The target is a bacterial phage-related protein.

Target sequence: MIYPNNIEYKIKFYKDSQTGKSPVLEYIDNLNRKERAKILKYIEFLREHEGYLDEPYSKHIKGKIRELRVDFSKNRFRIFYFIFIEKTIILLHAFLKKTEKTPIQDIKRAEANYCDVLNNAKLYE

Starting minibinder sequence: MLTKSERTLRHFFILLYVVYEIADEKQEVIEDLENSIEGFEKIGNYKIANLAKEILEIMENAGDSEFQEAKEKMMKKIEEILQ

Folding the sequences together gives this model.
């Protein structure tokens, strides 16, 4: 039996237009095996739910930017992302949250990366 | 149709199952449940936070040699809650 095409959400990683590096990918690749496994499962769960999970697993941050929360042991991992055209979730910035408030510097990094995506949109189509 | 509360509870259990599959020792599950409890308490979802505390007790009461049995009790408790 052949089902009609499901238009499913896709995960793409922001790639710096000047360096070609994907900072979220590099961040995840440097984690230990269990941390990486959990983060990848949460990203997949986010994809399955079209970029929206109930709090405390995701929340709106600013403008189009949302946050995925993945805690492992004492580490509070956070991934900023946004939902782009054609059901694409683009992961912008990953960091370890050290305080209860989201650091302004990480929000600014995500905003810069978001703008870089928009200025180079066809790389993500 | 699921209410928001029912959806959030199912999200909690699905993501708790991720830890169930990857953990090798009880402390890993305990820490995950403690993080979940903190998260739900911060947003005022005390119903789910309290359910998570009940599940945490199962794991806290198990000795290290009882870890697999405790994981099975945890899963059974989750199934009862979802009925």
């Amino acid at each position: 039996m052949i089902y009609p095409n499901n238009i499913e959400y896709k995960i793409k990683f922001y790639k710096d237009s000047q360096t070609g590096k994907s900072p979220v990918l590099e961040y995840i690749d440097n984690l230990n095996r269990k941390e990486r496994a959990k983060i990848l499962k949460y990203i997949e769960f986010l994809r399955e739910h079209e970029g929206y999970l109930d709090e405390p697993y995701s929340k709106h941050i600013k403008g189009k930017i949302r946050e995925l929360r993945v805690d492992f042991s004492k580490n509070r991992f956070r991934i900023f992302y946004f939902i782009f055209i054609e059901k694409t979730i683009i992961l912008l910035h990953a960091f370890l949250k050290k305080t209860e408030k989201t650091p302004i510097q990480d929000i600014k990094r995500a905003e810069a990366n978001y703008c870089d995506v928009l200025n180079n949109a066809k790389l993500y189509e | 149709m699921l209410t928001k509360s029912e959806r959030t509870l199912r999200h909690f259990f699905i993501l708790l199952y991720v830890v169930y599959e990857i953990a090798d020792e009880k402390q890993e599950v305990i820490e995950d449940l403690e993080n979940s409890i903190e998260g739900f308490e911060k947003i005022g979802n005390y119903k789910i936070a309290n359910l998570a505390k009940e599940i945490l007790e199962i794991m806290e009461n198990a000795g290290d040699s009882e870890f697999q049995e405790a994981k099975e009790k945890m899963m059974k408790k989750i199934e009862e809650i979802l009925q």

All structures and binding outcomes here are predicted by computation, and none has been measured.

The first design substitutes T8→N and E28→S in the binder and is predicted to bind far more weakly than the starting sequence, which serves as the reference. T8, on helix 1, hydrogen-bonds to target D54, while E28, on helix 2, forms a salt bridge with target K34. Asparagine changes the hydrogen-bonding geometry and serine removes the charge. The variant cannot be placed reliably on the target, and either substitution could be responsible.

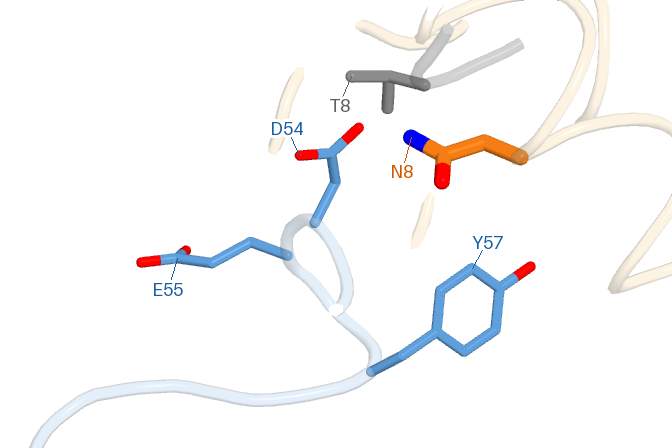
Binder T8→N near target D54, E55 and Y57, with the old side chain gray, the new one orange and target residues blue. These views use one predicted model apiece and draw its polar contacts as dashes; only those that persist from model to model count as bonds in the text.

F40→A, on binder helix 2, is expected to reduce affinity sharply. The phenylalanine ring rests against target P56 and Y57, whereas alanine makes no lasting contact. Binder T8 also loses its packing against target D54, and binder N35 its backbone hydrogen bond to target R69. The proline and tyrosine probably need a large nonpolar partner to cover them.

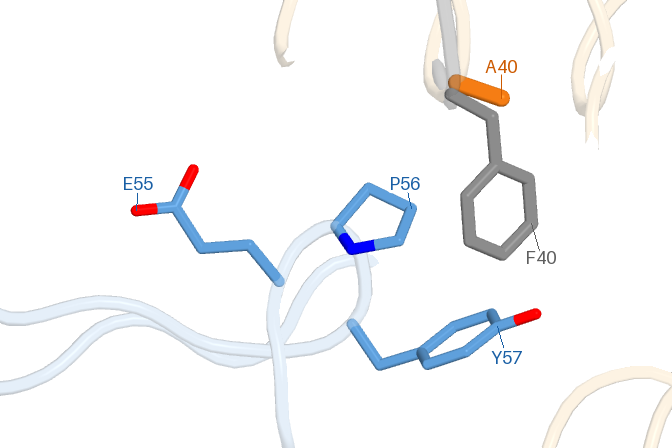
Binder F40→A beside target E55, P56 and Y57.

For H11→Q with F40→L, the predicted effect is strongly negative. Binder Q11 keeps the histidine's contacts with target F45, L53 and Y57, but trades a hydrogen bond to H49 for one to the D54 backbone. Binder L40 only grazes target P56 and no longer meets Y57, and binder N35 loses contact with target R69 and D71. Together with the alanine result, this suggests that position 40 needs its ring, although neither substitution is isolated here.

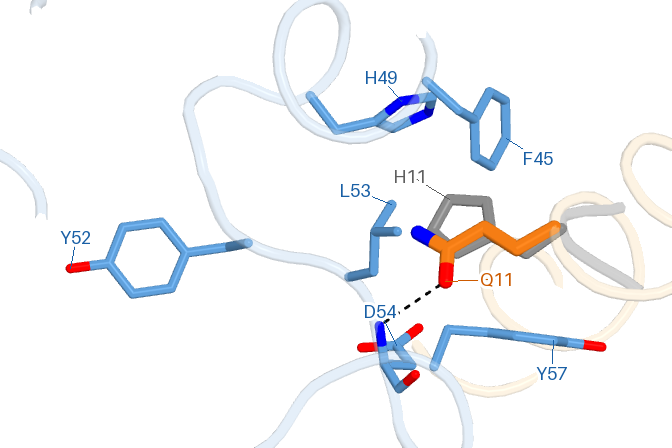
Binder H11→Q among target F45, H49, L53, D54 and Y57.

A design carrying E38→L and I43→V is predicted to bind more weakly. Binder position 38 has no stable target contact with either side chain, and valine at 43 still lies against target E55. The contacts do not explain the decline.

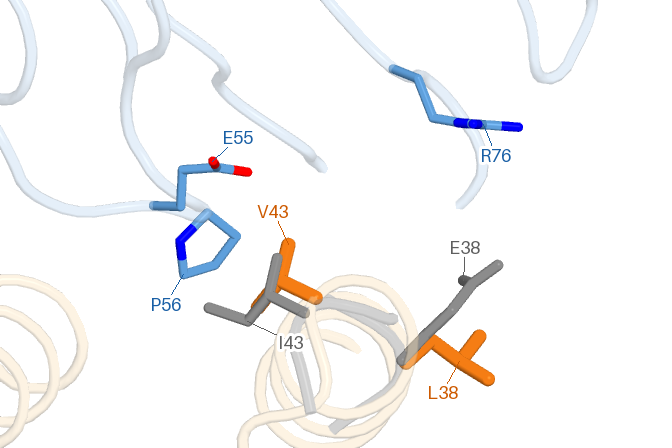
Binder I43→V and E38→L with target E55, P56 and R76.

The charge reversal R7→E is predicted to be highly damaging. Binder R7 forms a salt bridge with target D54, and glutamate puts a negative charge beside that same carboxylate. Turning attraction into repulsion is the likely cost. New contacts elsewhere, a salt bridge from binder K4 to target D54 and packing of binder I22 against target K34, do not compensate.

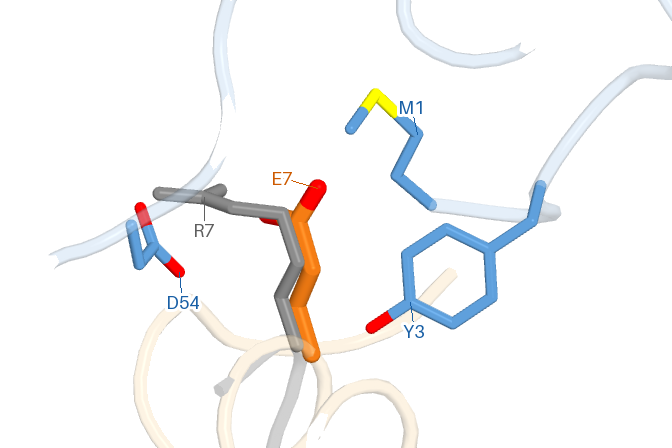
Binder R7→E near target M1, Y3 and D54.

With E31→N, the predicted effect is negative. Binder E31 leans against target S73 and hydrogen-bonds to it, while the shorter asparagine hardly reaches it. The substitution removes a negative charge as well as length, so the lost contact need not be the cause.

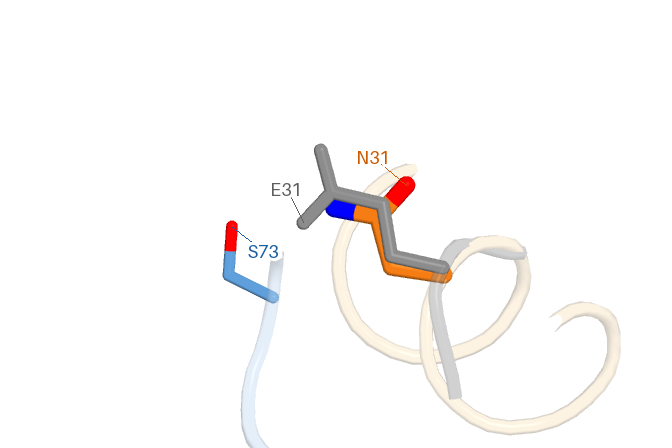
Binder E31→N next to target S73.

Combining D32→E and N35→D is expected to reduce affinity greatly. In the reference, binder D32 pairs with target K38, and binder N35 sits against target D71 while making backbone-mediated hydrogen bonds with R69 and S73. The variant has no dependable bound model. An aspartate at 35 could repel target D71, and a longer acid at 32 could misalign the salt bridge, but the two effects cannot be separated.

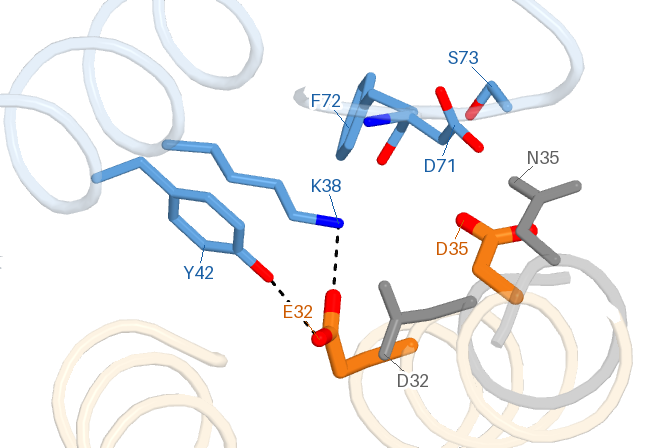
Binder N35→D and D32→E with target K38, Y42, D71, F72 and S73.

L15→Y together with E28→K gives a design predicted to bind much more weakly. Binder L15 nestles among the rings of target Y42, F45 and Y57, where a bulkier, hydroxyl-bearing side chain may not fit. Lysine at 28 would face target K34 with a like charge in place of a salt bridge. Both explanations are inferred from the reference, since the variant's placement is uncertain.

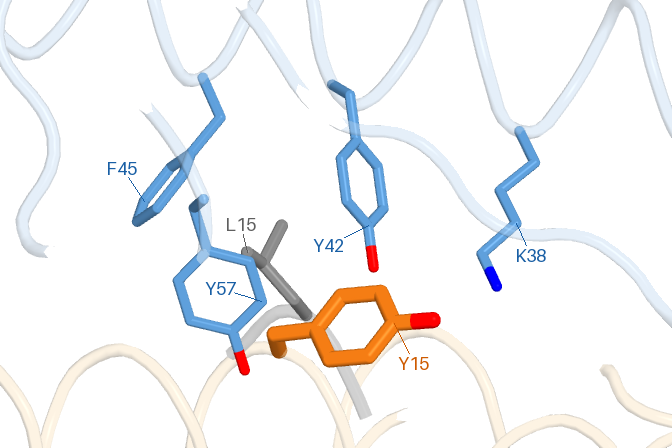
Binder L15→Y, overlaid on the reference pose, among target K38, Y42, F45 and Y57.

F12→Y has a strongly negative predicted effect. Binder F12 makes only glancing contact with target Y57, yet adding a hydroxyl leaves the design without a reliable binding arrangement. So slight a contact does not account for so large a change.

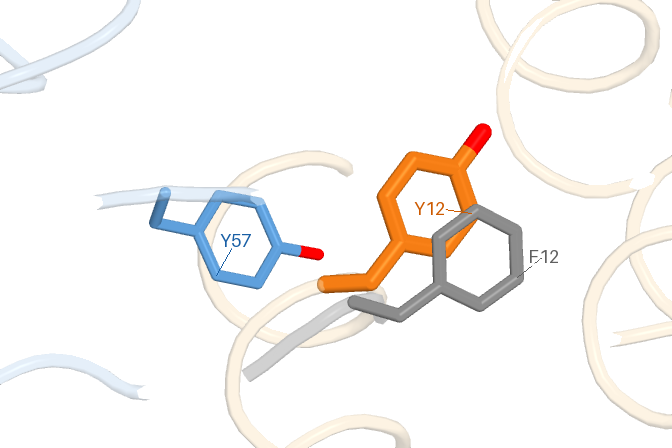
Binder F12→Y beside target Y57.

Reversing two charges, R7→E and D32→K, is predicted to be severely damaging. The original residues form salt bridges with target D54 and K38, respectively, and each replacement carries the same charge as its former partner. No trustworthy complex emerges. Because R7→E is already very costly alone, this design says little about D32→K itself.

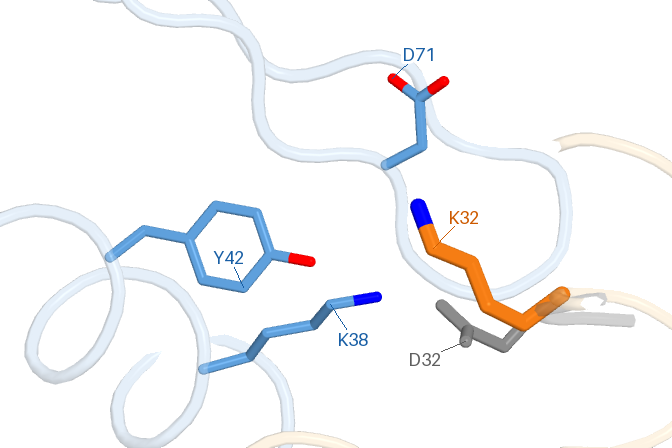
Binder D32→K near target K38, Y42 and D71.

S36→H, on binder helix 2, is expected to enhance affinity. Serine has no persistent target contact, whereas histidine lies against target Y57 and hydrogen-bonds to it. A longer side chain with a polar ring appears to suit the tyrosine, which offers both an aromatic surface and a hydroxyl. On helix 1, binder T8 and H11 gain backbone-mediated hydrogen bonds with target D54, while H11 gives up its bond to target H49. Binder E31 also loses its packing against target S73. This design becomes the reference, and H36 is carried forward.

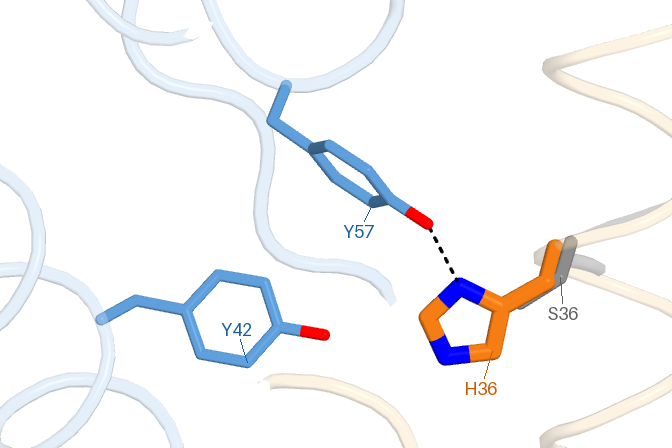
Binder S36→H with target Y42 and Y57.

Against this reference, F12→R with K42→V is predicted to bind more weakly. Arginine loses the faint contact of binder F12 with target Y57. Valine relieves the like-charge approach of binder K42 to target R76, but also removes its salt bridge with target E100. The binder shifts: its H11 leaves target F45, and its I14 picks up target Y42 and Y57. Either substitution could drive the rearrangement, and neither is kept.

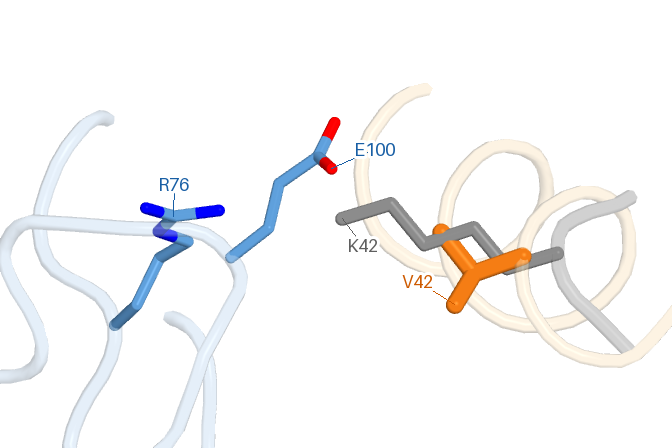
Binder K42→V near target R76 and E100.

The pair V19→Y and N35→Y is expected to reduce affinity by a wide margin. Binder V19 touches target K38, and binder N35 fits against target R69, D71 and S73. Large rings may crowd these sites, and tyrosine lacks the amide that asparagine offers for hydrogen bonding. The variant settles into no convincing position, so these remain possibilities.

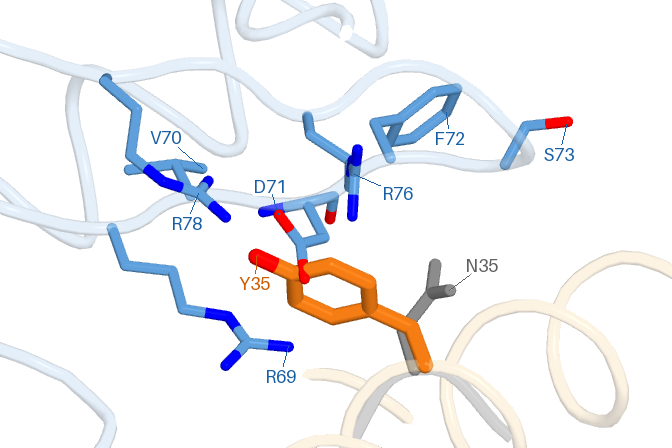
Binder N35→Y, overlaid on the reference pose, with target R69, D71, F72, S73 and R76.

For L15→I and V18→S, the predicted effect is large and negative. Binder I15 still meets target Y42, F45 and Y57. Binder V18 contacts target K38, K41 and Y42, whereas serine contacts K41 and F45. Binder I22 also loses packing against target K34, and binder N35 its bond to target R69. The branching of isoleucine may fit the aromatic cluster less well, or the small polar serine may leave nonpolar surface uncovered.

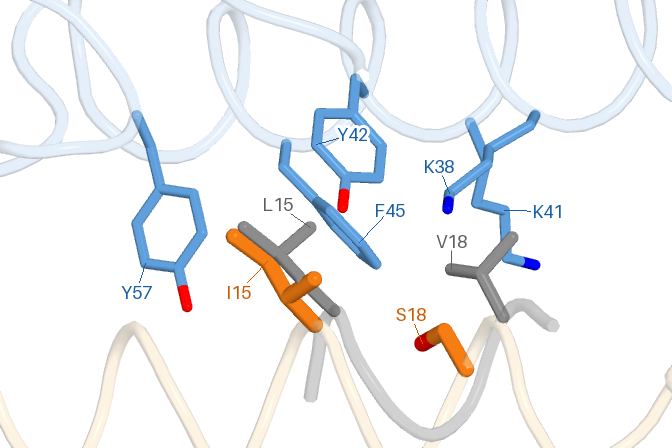
Binder L15→I and V18→S among target K38, K41, Y42, F45 and Y57.

The design with H11→Q and I14→Y is predicted to bind more tightly. Binder Q11 drops the contact with target H49 but retains F45, L53, D54 and Y57, including the hydrogen bond to the D54 backbone. Binder Y14 meets target F45 as isoleucine does, and its ring may cover the phenylalanine more fully. Elsewhere, binder E31 regains its packing against target S73, and binder E38 is no longer close to the like-charged target D71. Neither substitution can be credited alone, but the result points to F40→L as the likelier liability in the earlier Q11 design. Q11 and Y14 join H36 in the new reference.

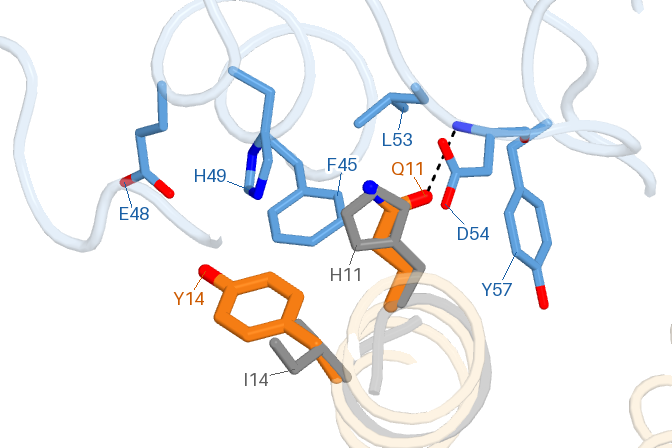
Binder H11→Q and I14→Y with target F45, E48, H49, L53, D54 and Y57.

E31→D is predicted to be tolerated, with essentially no change. The shorter acid loses the hydrogen bond to target S73 and only brushes that residue, much as asparagine does. The milder outcome suggests that charge matters more than this bond at binder position 31, though the reference also differs between the two designs. E31 is retained.

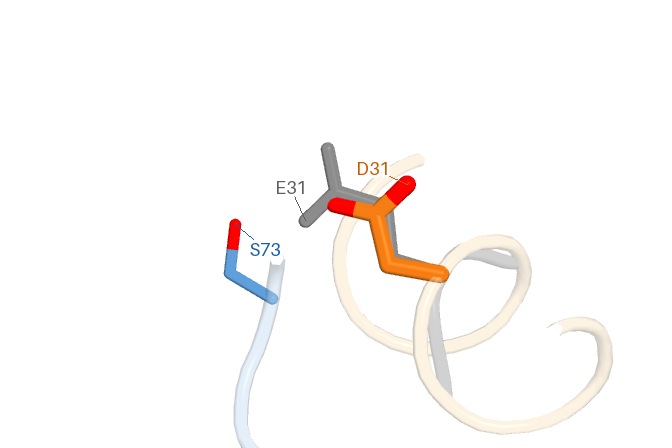
Binder E31→D next to target S73.

G39→A with E79→K is expected to leave affinity about the same. Binder G39 lies at the fringe of target P56 and R69, and alanine's methyl group makes firmer contact with P56. Position 79, on binder helix 4, has no consistent target contact with either charge. Binder I22 gains packing against target A37 and K38, while the backbone hydrogen bonds from binder I22 to target K34 and from binder N35 to target R69 disappear. Gains and losses may cancel, and the reference stands.

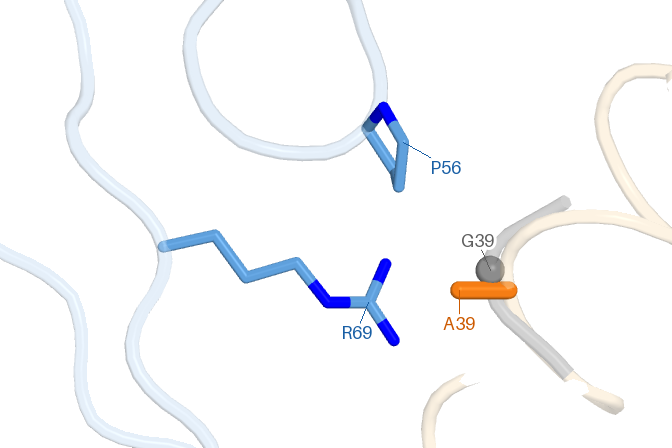
Binder G39→A beside target P56 and R69.

The best design overall carries H11→Q, I14→Y and S36→H. It is predicted to bind far more tightly than the starting sequence, and its interface is modelled with confidence.

Final sequence: MLTKSERTLRQFFYLLYVVYEIADEKQEVIEDLENHIEGFEKIGNYKIANLAKEILEIMENAGDSEFQEAKEKMMKKIEEILQ

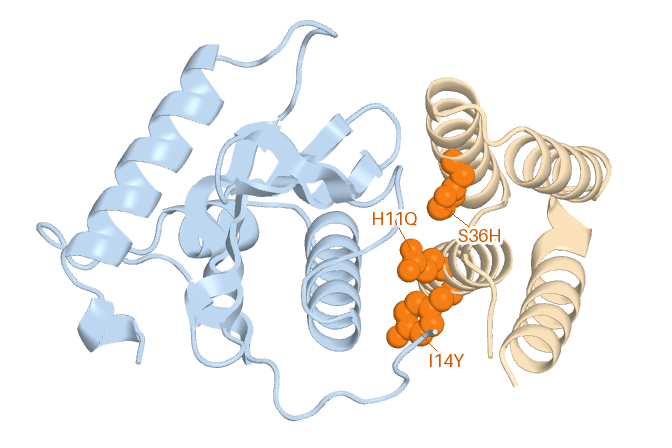
The final complex, with the target pale blue, the binder pale orange and the substituted side chains Q11, Y14 and H36 as orange spheres.

The predictions favor a binder whose first two helices cover target Y42, F45, P56 and Y57. On helix 1, that means leucine at 15 and valine at 18, with glutamine at 11 and tyrosine at 14 favored as a pair. On helix 2, it means phenylalanine at 40 against target P56 and Y57, and histidine at 36 to both touch and hydrogen-bond to Y57.

Around this core, the predictions favor complementary polar groups. Binder R7 supplies a positive charge and T8 a hydrogen bond for target D54. The binder acids D24 and E28 face target K34, binder D32 faces target K38, and the neutral amide of binder N35 fits beside target D71 and S73. Of these, only R7 is tested alone. Binder position 31 accepts either acid, and A39 and K79 are tolerated together.

The clearest things to avoid in the binder, each predicted to be very costly by itself, are an acid at 7, alanine at 40 and tyrosine at 12. Asparagine at 31 carries a smaller penalty. Paired substitutions also argue, less directly, against reshaping L15, making position 18 small and polar, enlarging V19, removing the acid at 28, and placing an acid or a large ring at 35.